# Tuning a minibinder against the ACYPI008600 protein

The target, the ACYPI008600 protein from Neoptera (possibly a single domain): MVVKVYMSGISGNKEVKKRQQRVTMILDSKSITYDLVDITEPGKEDEKAYMQTNSKTKDGSKNALPPQIFNDDVYCGDYDDFDTANELDELDKFFDISTKSPPKELNGSTTVEDVKVETTNEDNDTNDGTN

The starting minibinder, 94 residues long: GEEEEEEIEEEREDMIKTLEKLLKYADYKEKLSAKKKKEMENAFYEFKNSGGKSLKKLEKLFKLIFKNVPKDEDFDPDELYKNFKEFLEEYYGN

Predicted structure:
């Protein structure tokens, strides 16, 4: 399972840039491992095409805007989907983790949620400029 | 305050990193001649090495970008320049 965040490293759009930063900030705070895929890096044409082909826009636009989030080869959603899932404490559903995870969740009905919540409140803040 | 200074410094560093990535994008997409690539790199390093605060040096860099790198779906040089110019004017006094 590899979470991938497709992003643009040269976006001049303040909203896109802020959304990309917020996604990684939230993933870092929850200790979720991810790879950044900068679709504007040299040689990343295939990755850009993959994002555009496999992302699903909500407004019918042909070009999905970064950030777009995948778990392996499964499209999870855009920033709005991610933000909503995070606000509802449902990132495990957003990543489809409970469906791919071992049957531990079948017996320990709240264990994954409890661990996830407690982990995010841990000292994940390493003094990197909050104050 | 000190918190505001750190956020401004982080934004300035992000601007410099974005410009560095932009040069790589431009060189790759446009197959720039060695002369054009060198001109753009020199303008970028003049901007970066002087502290990344000079609007005049940013403008010099962007004149080369406007001349040599066309806009496309991934790259909007007008939007980038506008946003970086506004940032420098607001926090570094031009």
């Amino acid at each position: 399972m590899v979470v991938k965040v497709y992003m643009s490293g040269i976006s001049g759009n303040k909203e896109v840039k802020k959304r990309q930063q917020r996604v990684t900030m939230i993933l870092d705070s929850k200790s979720i491992t991810y790879d950044l895929v900068d679709i504007t890096e040299p040689g990343k044409e295939d990755e850009k095409a993959y994002m555009q082909t496999n992302s699903k826009t909500k407004d019918g636009s042909k070009n999905a805007l970064p950030p777009q989030i995948f778990n392996d080869d499964v499209y999870c959603g855009d920033y709005d989907d991610f933000d909503t899932a995070n606000e509802l404490d449902e990132l495990d559903k957003f990543f489809d983790i409970s469906t791919k995870s071992p049957p531990k969740e079948l017996n320990g009905s709240t264990t994954v949620e409890d661990v996830k919540v407690e982990t995010t409140n841990e000292d994940n803040d390493t003094n990197d400029g909050t104050n | 305050g000190e918190e505001e200074e750190e956020e401004i410094e982080e934004e300035r560093e992000d601007m410099i990193k974005t410009l560095e990535k932009l040069l790589k994008y431009a060189d790759y997409k446009e197959k720039l001649s060695a002369k054009k690539k060198k001109e753009m790199e020199n303008a970028f390093y003049e901007f970066k090495n002087s502290g990344g605060k000079s609007l005049k040096k940013l403008e010099k860099l962007f004149k080369l970008i406007f001349k040599n790198v066309p806009k496309d779906e991934d790259f909007d040089p007008d939007e980038l320049y506008k946003n970086f110019k506004e940032f420098l004017e607001e926090y570094y006094g031009n």

The site centres on two target loops, Ser8 to Asn13 and Ile39 to Gly43. They offer nonpolar surfaces at Ile10 and Pro42, flanked by the target's charged Lys14, Lys17, Asp38, Glu45 and Lys48. The binder meets them with helices 1 and 4 and a loop.

Every structure and outcome here is a computed prediction, not a measurement. Each trial modifies the template, meaning the best design so far. Residues below belong to the binder unless marked as the target's.

## p.Glu6Thr, p.Lys24Phe, p.Phe75Met and p.Glu79Tyr

Phe75 rests on target Ile10, and Glu79 on target Gly12 and Asn13. Lys24 grazes target Pro42, while Glu6 has no stable partner. Does this variant at least match the template?

No, it is predicted to fall far short. No reliable binding arrangement emerges, so the contacts cannot identify a cause.

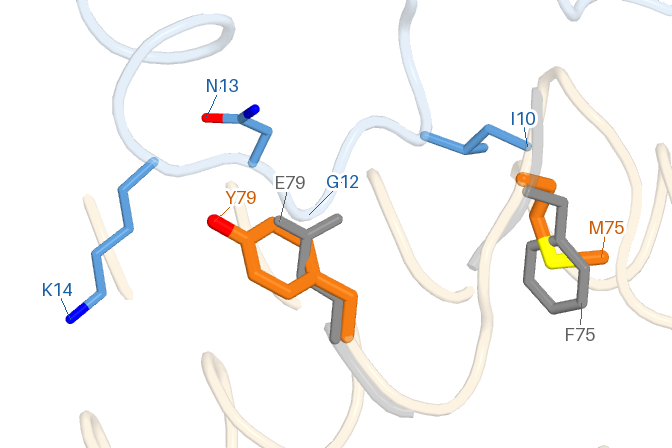
p.Glu79Tyr and p.Phe75Met by target Ile10, Gly12, Asn13 and Lys14, with old side chains gray, new ones orange and target residues blue. In every panel, a dashed line is a polar contact in that particular model; the text goes by what most predictions agree on, which may be fewer bonds.

## p.Tyr28Glu and p.Asn83Glu

Tyr28 lies against target Pro42 and hydrogen-bonds to the target's Glu45 and Gly43 backbone. Asn83 bonds to the target's Gly12 backbone and touches its Lys14. What would you anticipate from two glutamates?

A large predicted decline, with no dependable placement. Lost hydrogen bonds and an added acid near target Glu45 are plausible causes.

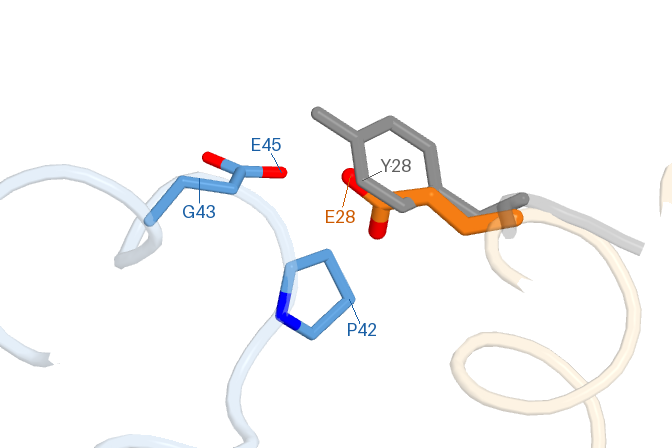
p.Tyr28Glu by target Pro42, Gly43 and Glu45.

## p.Glu10Lys, p.Thr18Leu, p.Tyr28Lys and p.Asn83Asp

Tyr28 and Asn83 change again, along with noncontacting Glu10 and with Thr18, which touches target Ile10 and hydrogen-bonds to target Lys17. Does this variant lose affinity?

Yes, predicted affinity drops sharply, and the binder's position is uncertain. Any attraction between Lys28 and target Glu45 apparently cannot offset replacing three hydrogen-bonding residues.

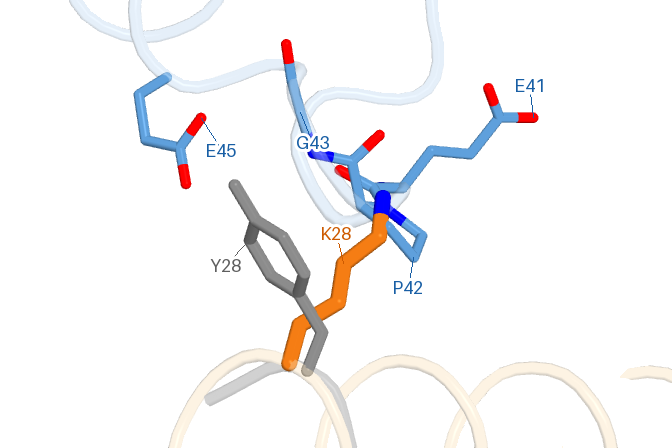
p.Tyr28Lys, overlaid on the template's pose, by target Pro42, Gly43 and Glu45.

## p.Glu6His, p.Asp14Leu, p.Tyr28Phe and p.Glu73Ala

Asp14 and Glu73 form salt bridges with target Lys17 and Lys48, respectively. Tyr28 bonds to target Gly43 and Glu45, and Glu6 is unengaged. Is binding strengthened, weakened or preserved?

Greatly weakened, by this prediction. Phe28 still touches target Pro42 and Glu45 but lacks the hydrogen-bonding hydroxyl. Both salt bridges vanish, as does Glu86's with target Lys14. These polar losses probably add up.

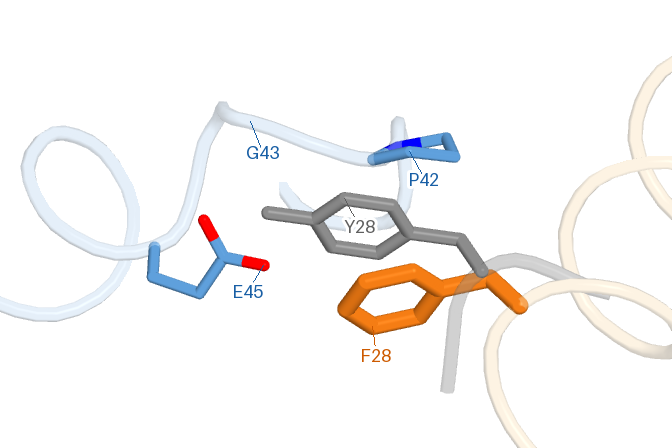
p.Tyr28Phe by target Pro42, Gly43 and Glu45.

## p.Glu6Lys and p.Leu80Phe

Leu80, in helix 4, sits against target Gly12, while Glu6 makes no lasting contact. Is this pair at least as good as the template?

No, it is predicted to be worse. Phe80 spreads across target Ile10, Ser11 and Gly12, but Thr18 loses its bond to target Lys17, and Lys21 its salt bridge to target Asp38. The larger ring may shift the binder.

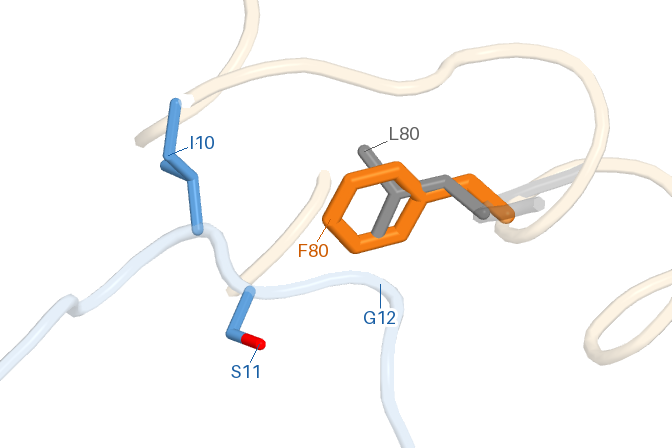
p.Leu80Phe by target Ile10, Ser11 and Gly12.

## p.Pro70Lys and p.Phe84Tyr

Neither Pro70, in the loop, nor Phe84, in helix 4, consistently touches the target. What should we expect from replacing them?

A predicted improvement, and the pair becomes the template. Neither new residue engages the target, so contacts do not explain the gain. An effect on the binder's own shape is possible.

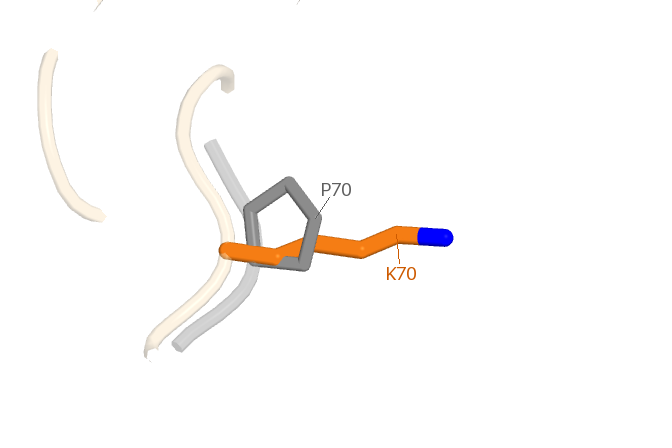
p.Pro70Lys, with no target residue close enough to draw.

## p.Phe44Leu, p.Val69Ala, p.Glu73Asp and p.Glu79Phe

Glu73 pairs with target Lys48, and Glu79 now bonds to the target's Asn13 backbone. Phe44 and Val69 lack target partners. Is affinity lost?

Yes, predicted affinity falls. Asp73 loses the salt bridge and only brushes target Asn63, perhaps because it is shorter. Phe79 rests on target Gly12 and Asn13 without the hydrogen bond.

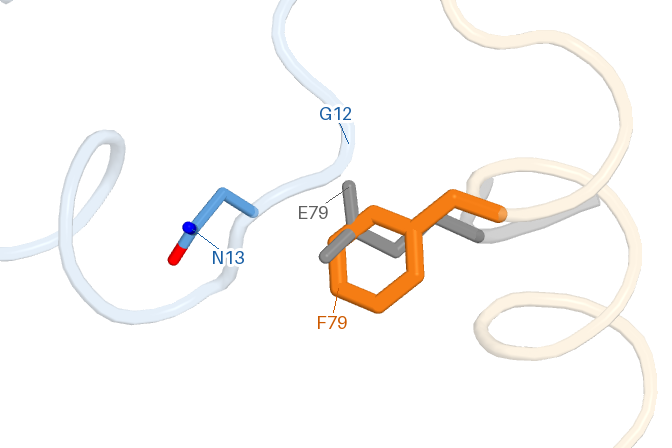
p.Glu79Phe by target Gly12 and Asn13.

## p.Glu5Leu, p.Glu30Asn, p.Asn68Tyr and p.Phe75Met

Of these four, only the loop's Phe75 contacts the target, at Ile10. What is your best estimate: stronger, weaker or unchanged binding?

Stronger, as modelled, and all four enter the template. Met75 keeps the contact with target Ile10. Its flexible side chain may fit that branched surface better, but no single substitution can take the credit.

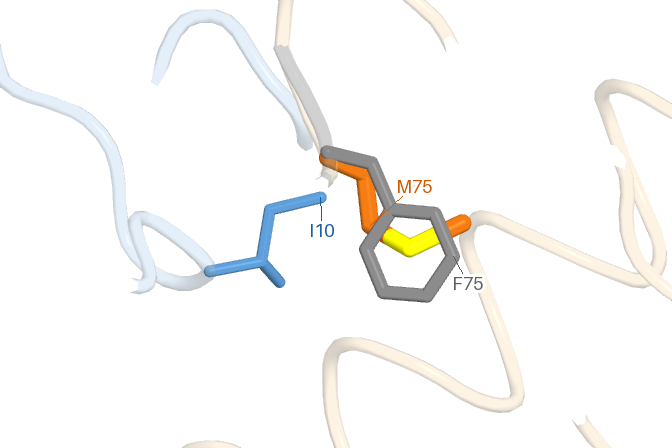
p.Phe75Met by target Ile10.

## p.Tyr28Asp and p.Asp74Ser

Tyr28 spans target Pro42, Gly43 and Glu45. Asp74 touches target Thr40 and forms a salt bridge with target Lys48. Can this variant equal the template?

No, it is predicted to be far worse. Asp28 still touches target Pro42 but puts negative charge near target Glu45, which probably repels it. Ser74 keeps only a hydrogen bond to target Lys48.

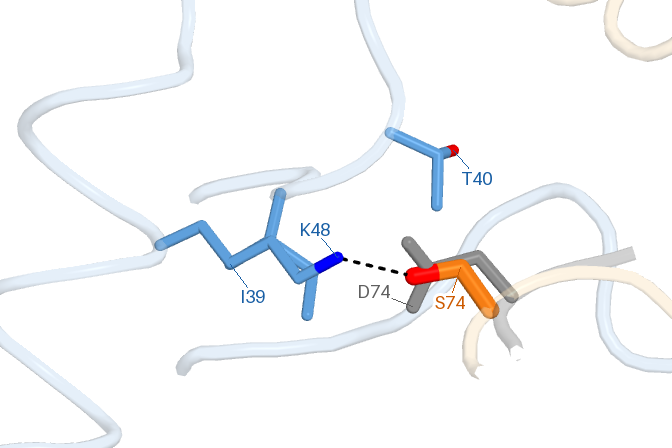
p.Asp74Ser by target Ile39, Thr40 and Lys48.

## p.Asp14Tyr, p.Lys21His, p.Glu73Asp and p.Asp74Lys

All four original residues form salt bridges: Asp14 with target Lys17, Lys21 with target Asp38, and both loop acids with target Lys48. What outcome would you anticipate?

A steep predicted decline, with no convincing complex. Disrupted charge pairing is the likely reason, including a new lysine where an acid faces target Lys48 in the template.

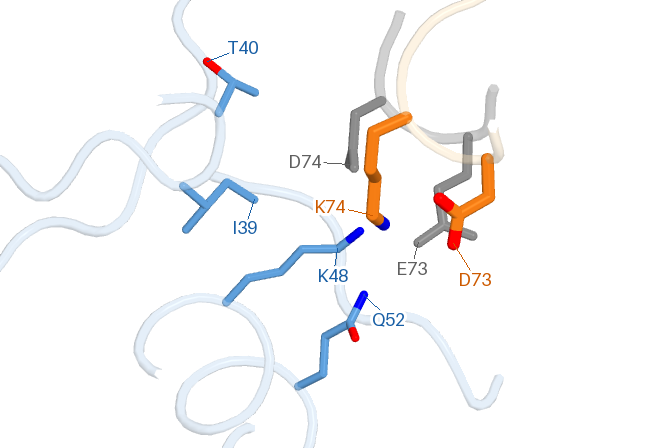
p.Asp74Lys and p.Glu73Asp by target Ile39, Thr40, Lys48 and Gln52.

## p.Val69Ala and p.Gly93Asp

Val69 and Gly93 are loop residues without regular target contacts. Does changing them cost affinity?

No, predicted affinity rises, and both substitutions join the template. Ala69 and Asp93 gain no target partners, leaving the improvement unexplained by contacts.

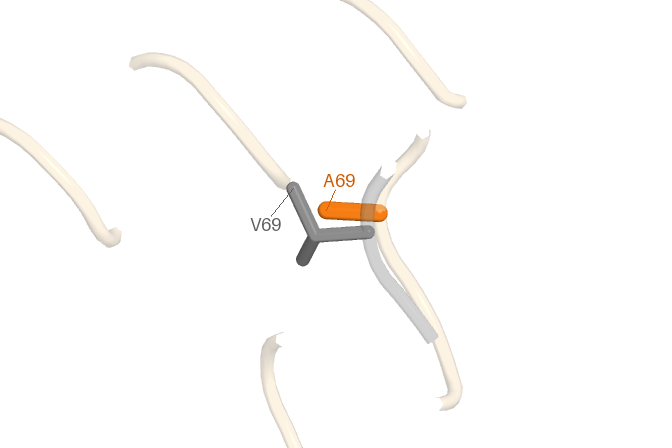
p.Val69Ala, with no target residue close enough to draw.

## p.Asp14Ser and p.Leu22Phe

In helix 1, Asp14 pairs with target Lys17, and Leu22 now leans on target Ile10. Do these substitutions strengthen, weaken or preserve binding?

They weaken it, by this prediction. Phe22 still meets target Ile10, but Ser14 only skims target Lys17 and Gln21. Target Lys17 also loses its bond to Thr18, and its new salt bridge with Glu11 seems insufficient compensation.

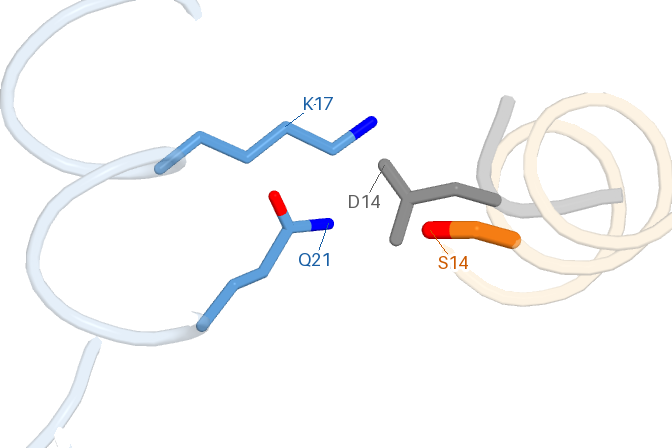
p.Asp14Ser by target Lys17 and Gln21.

## p.Lys21Arg, p.Tyr28Leu, p.Glu73Arg and p.Asn83Tyr

Lys21 and Glu73 pair with target Asp38 and Lys48, while Tyr28 and Asn83 bond to the target's backbone. Does this variant hold the template's level?

No, it is predicted to fall well below. Arg21 bonds to the target's Gly9 backbone and Arg73 to target Asn63, but neither keeps its salt bridge. Leu28 and Tyr83 make contact without hydrogen bonds. The new interactions appear to be poor replacements.

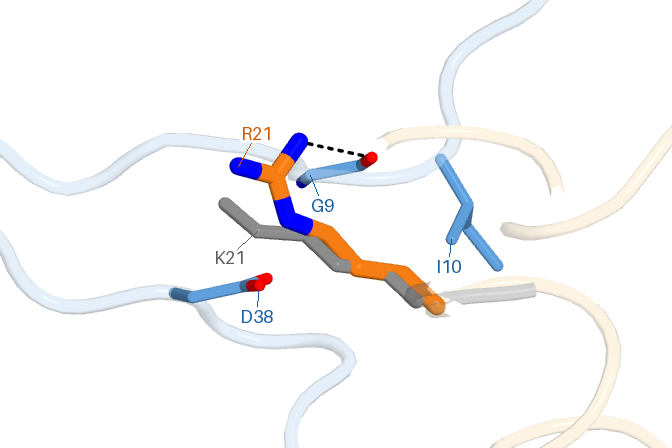
p.Lys21Arg by target Gly9, Ile10 and Asp38.

## p.Tyr28Ile, p.Asp74Trp, p.Glu79Tyr and p.Leu80Thr

Tyr28 bonds to target Gly43 and Glu45, Asp74 pairs with target Lys48, and Glu79 and Leu80 cover target Gly12. How would you expect binding to respond?

With a large predicted decline. Trp74 reaches target Ile39, Lys48, Met51, Gln52 and Pro66, and Tyr79 bonds to target Asn13. However, the salt bridge is gone and Ile28 touches only target Pro42. Broader contact apparently cannot make up the difference.

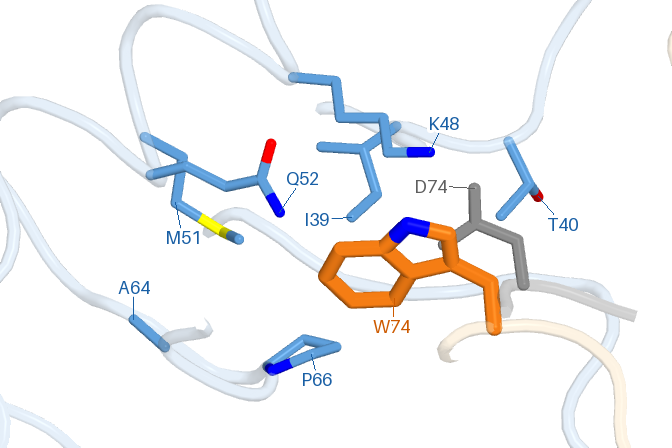
p.Asp74Trp by target Ile39, Lys48, Met51, Gln52 and Pro66.

## p.Lys21Leu and p.Met75Trp

Lys21 lies along target Gly9 and pairs with target Asp38, while Met75 touches target Ile10. Does affinity suffer?

Yes, the predicted loss is large. Leu21 and Trp75 retain the nonpolar contacts, but leucine cannot form the salt bridge. That loss, tryptophan's bulk or both may be responsible.

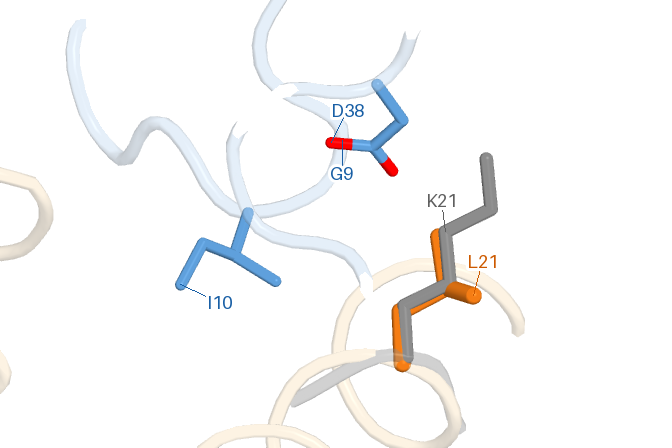
p.Lys21Leu by target Gly9, Ile10 and Asp38.

## p.Lys35Phe and p.Glu79Phe

Lys35, in helix 2, has no target partner, and Glu79 rests on target Gly12. Would two phenylalanines strengthen, weaken or preserve binding?

Weaken it, as modelled. Phe79 touches target Gly12 and Asn13 and no contact disappears, so the interface offers no clear explanation.

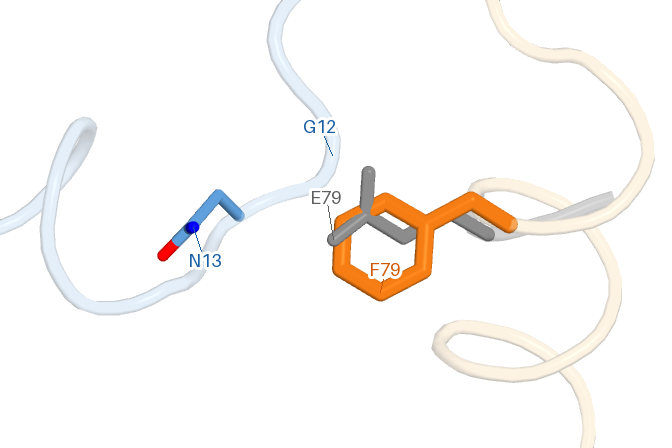
p.Glu79Phe by target Gly12 and Asn13.

## p.Asp14Glu and p.Tyr28Glu

Asp14 pairs with target Lys17, and Tyr28 holds target Pro42, Gly43 and Glu45. Does this variant measure up to the template?

No, it is predicted to fall short. Glu14 touches target Lys17 without a salt bridge, suggesting that length matters as well as charge. Glu28 keeps only the contact with target Pro42.

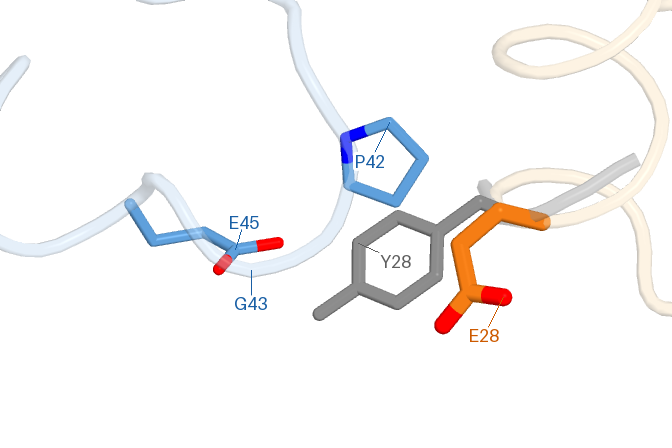
p.Tyr28Glu by target Pro42, Gly43 and Glu45.

## p.Tyr25Glu and p.Leu80Lys

Tyr25, in helix 1, covers target Ile10 and Thr40, and Leu80 meets target Gly12. What would you anticipate from charges here?

A large predicted decline, with no trustworthy binding geometry. Charged groups are costly to withdraw from water, which may make them unsuitable for these close contacts.

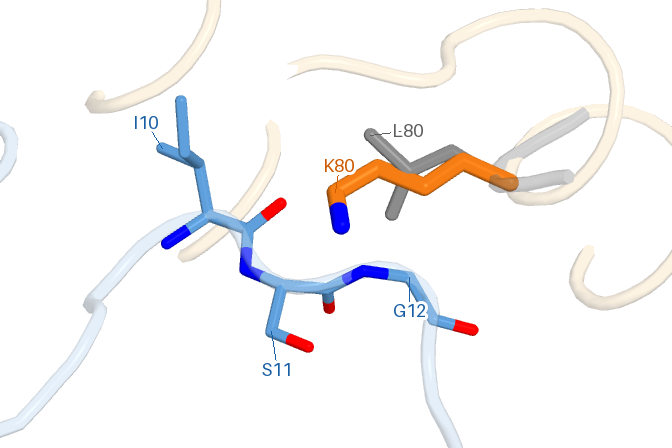
p.Leu80Lys, overlaid on the template's pose, by target Ile10, Ser11 and Gly12.

## p.Tyr25Phe and p.Leu80Arg

Here Tyr25, beside target Ile10 and Thr40, sheds only its hydroxyl, while Leu80, on target Gly12, becomes arginine. Is affinity lost?

Yes, predicted affinity falls steeply, and the placement is again unresolved. Positive charge at position 80 is a suspect in both trials, though Tyr25 also changes each time.

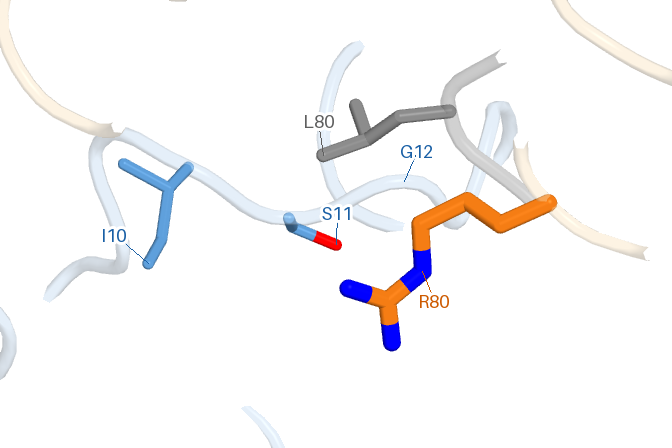
p.Leu80Arg, overlaid on the template's pose, by target Ile10, Ser11 and Gly12.

## The resulting design

The best design overall: GEEELEEIEEEREDMIKTLEKLLKYADYKNKLSAKKKKEMENAFYEFKNSGGKSLKKLEKLFKLIFKYAKKDEDMDPDELYKNYKEFLEEYYDN

It carries p.Glu5Leu, p.Glu30Asn, p.Asn68Tyr, p.Val69Ala, p.Pro70Lys, p.Phe75Met, p.Phe84Tyr and p.Gly93Asp. It is predicted to be far better than the start, with a confidently modelled interface. Of the new residues, only Met75 steadily touches the target.

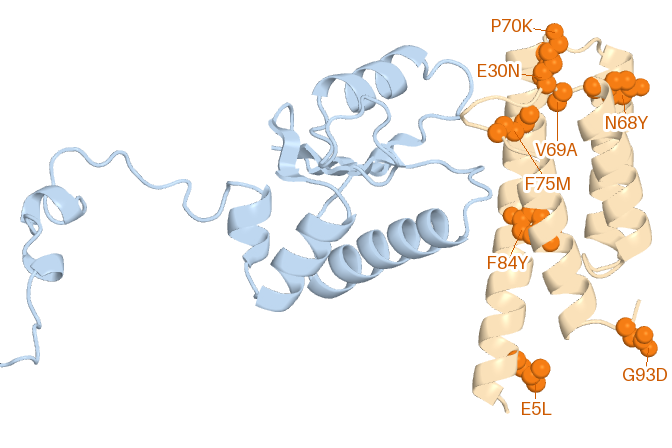
The final complex, with the target pale blue, the binder pale orange and side chains that differ from the start as orange spheres.

## What this target wants from a binder

The predictions favor close, largely nonpolar contact around target Ile10, supplied by Thr18, Leu22, Tyr25 and Met75, with Leu80 and Glu79 against target Gly12. At position 28 they favor tyrosine, whose ring meets target Pro42 while it hydrogen-bonds to target Gly43 and Glu45. Every variant replacing it fares worse. Thr18 and Asn83 add hydrogen bonds to target Lys17 and the target's Gly12 backbone.

They also favor matched charges: Asp14 for target Lys17, Lys21 for target Asp38, Glu73 and Asp74 for target Lys48, and Glu86 for target Lys14. Even substitutions that keep the charge can lose these salt bridges.

The predictions discourage trading those polar links for bulk, placing aromatic rings at 79 or 80, and putting positive charge at 80. Because every trial combines substitutions, these preferences remain inferences. The predicted gains come from variants that preserve the interface and mostly change residues outside it.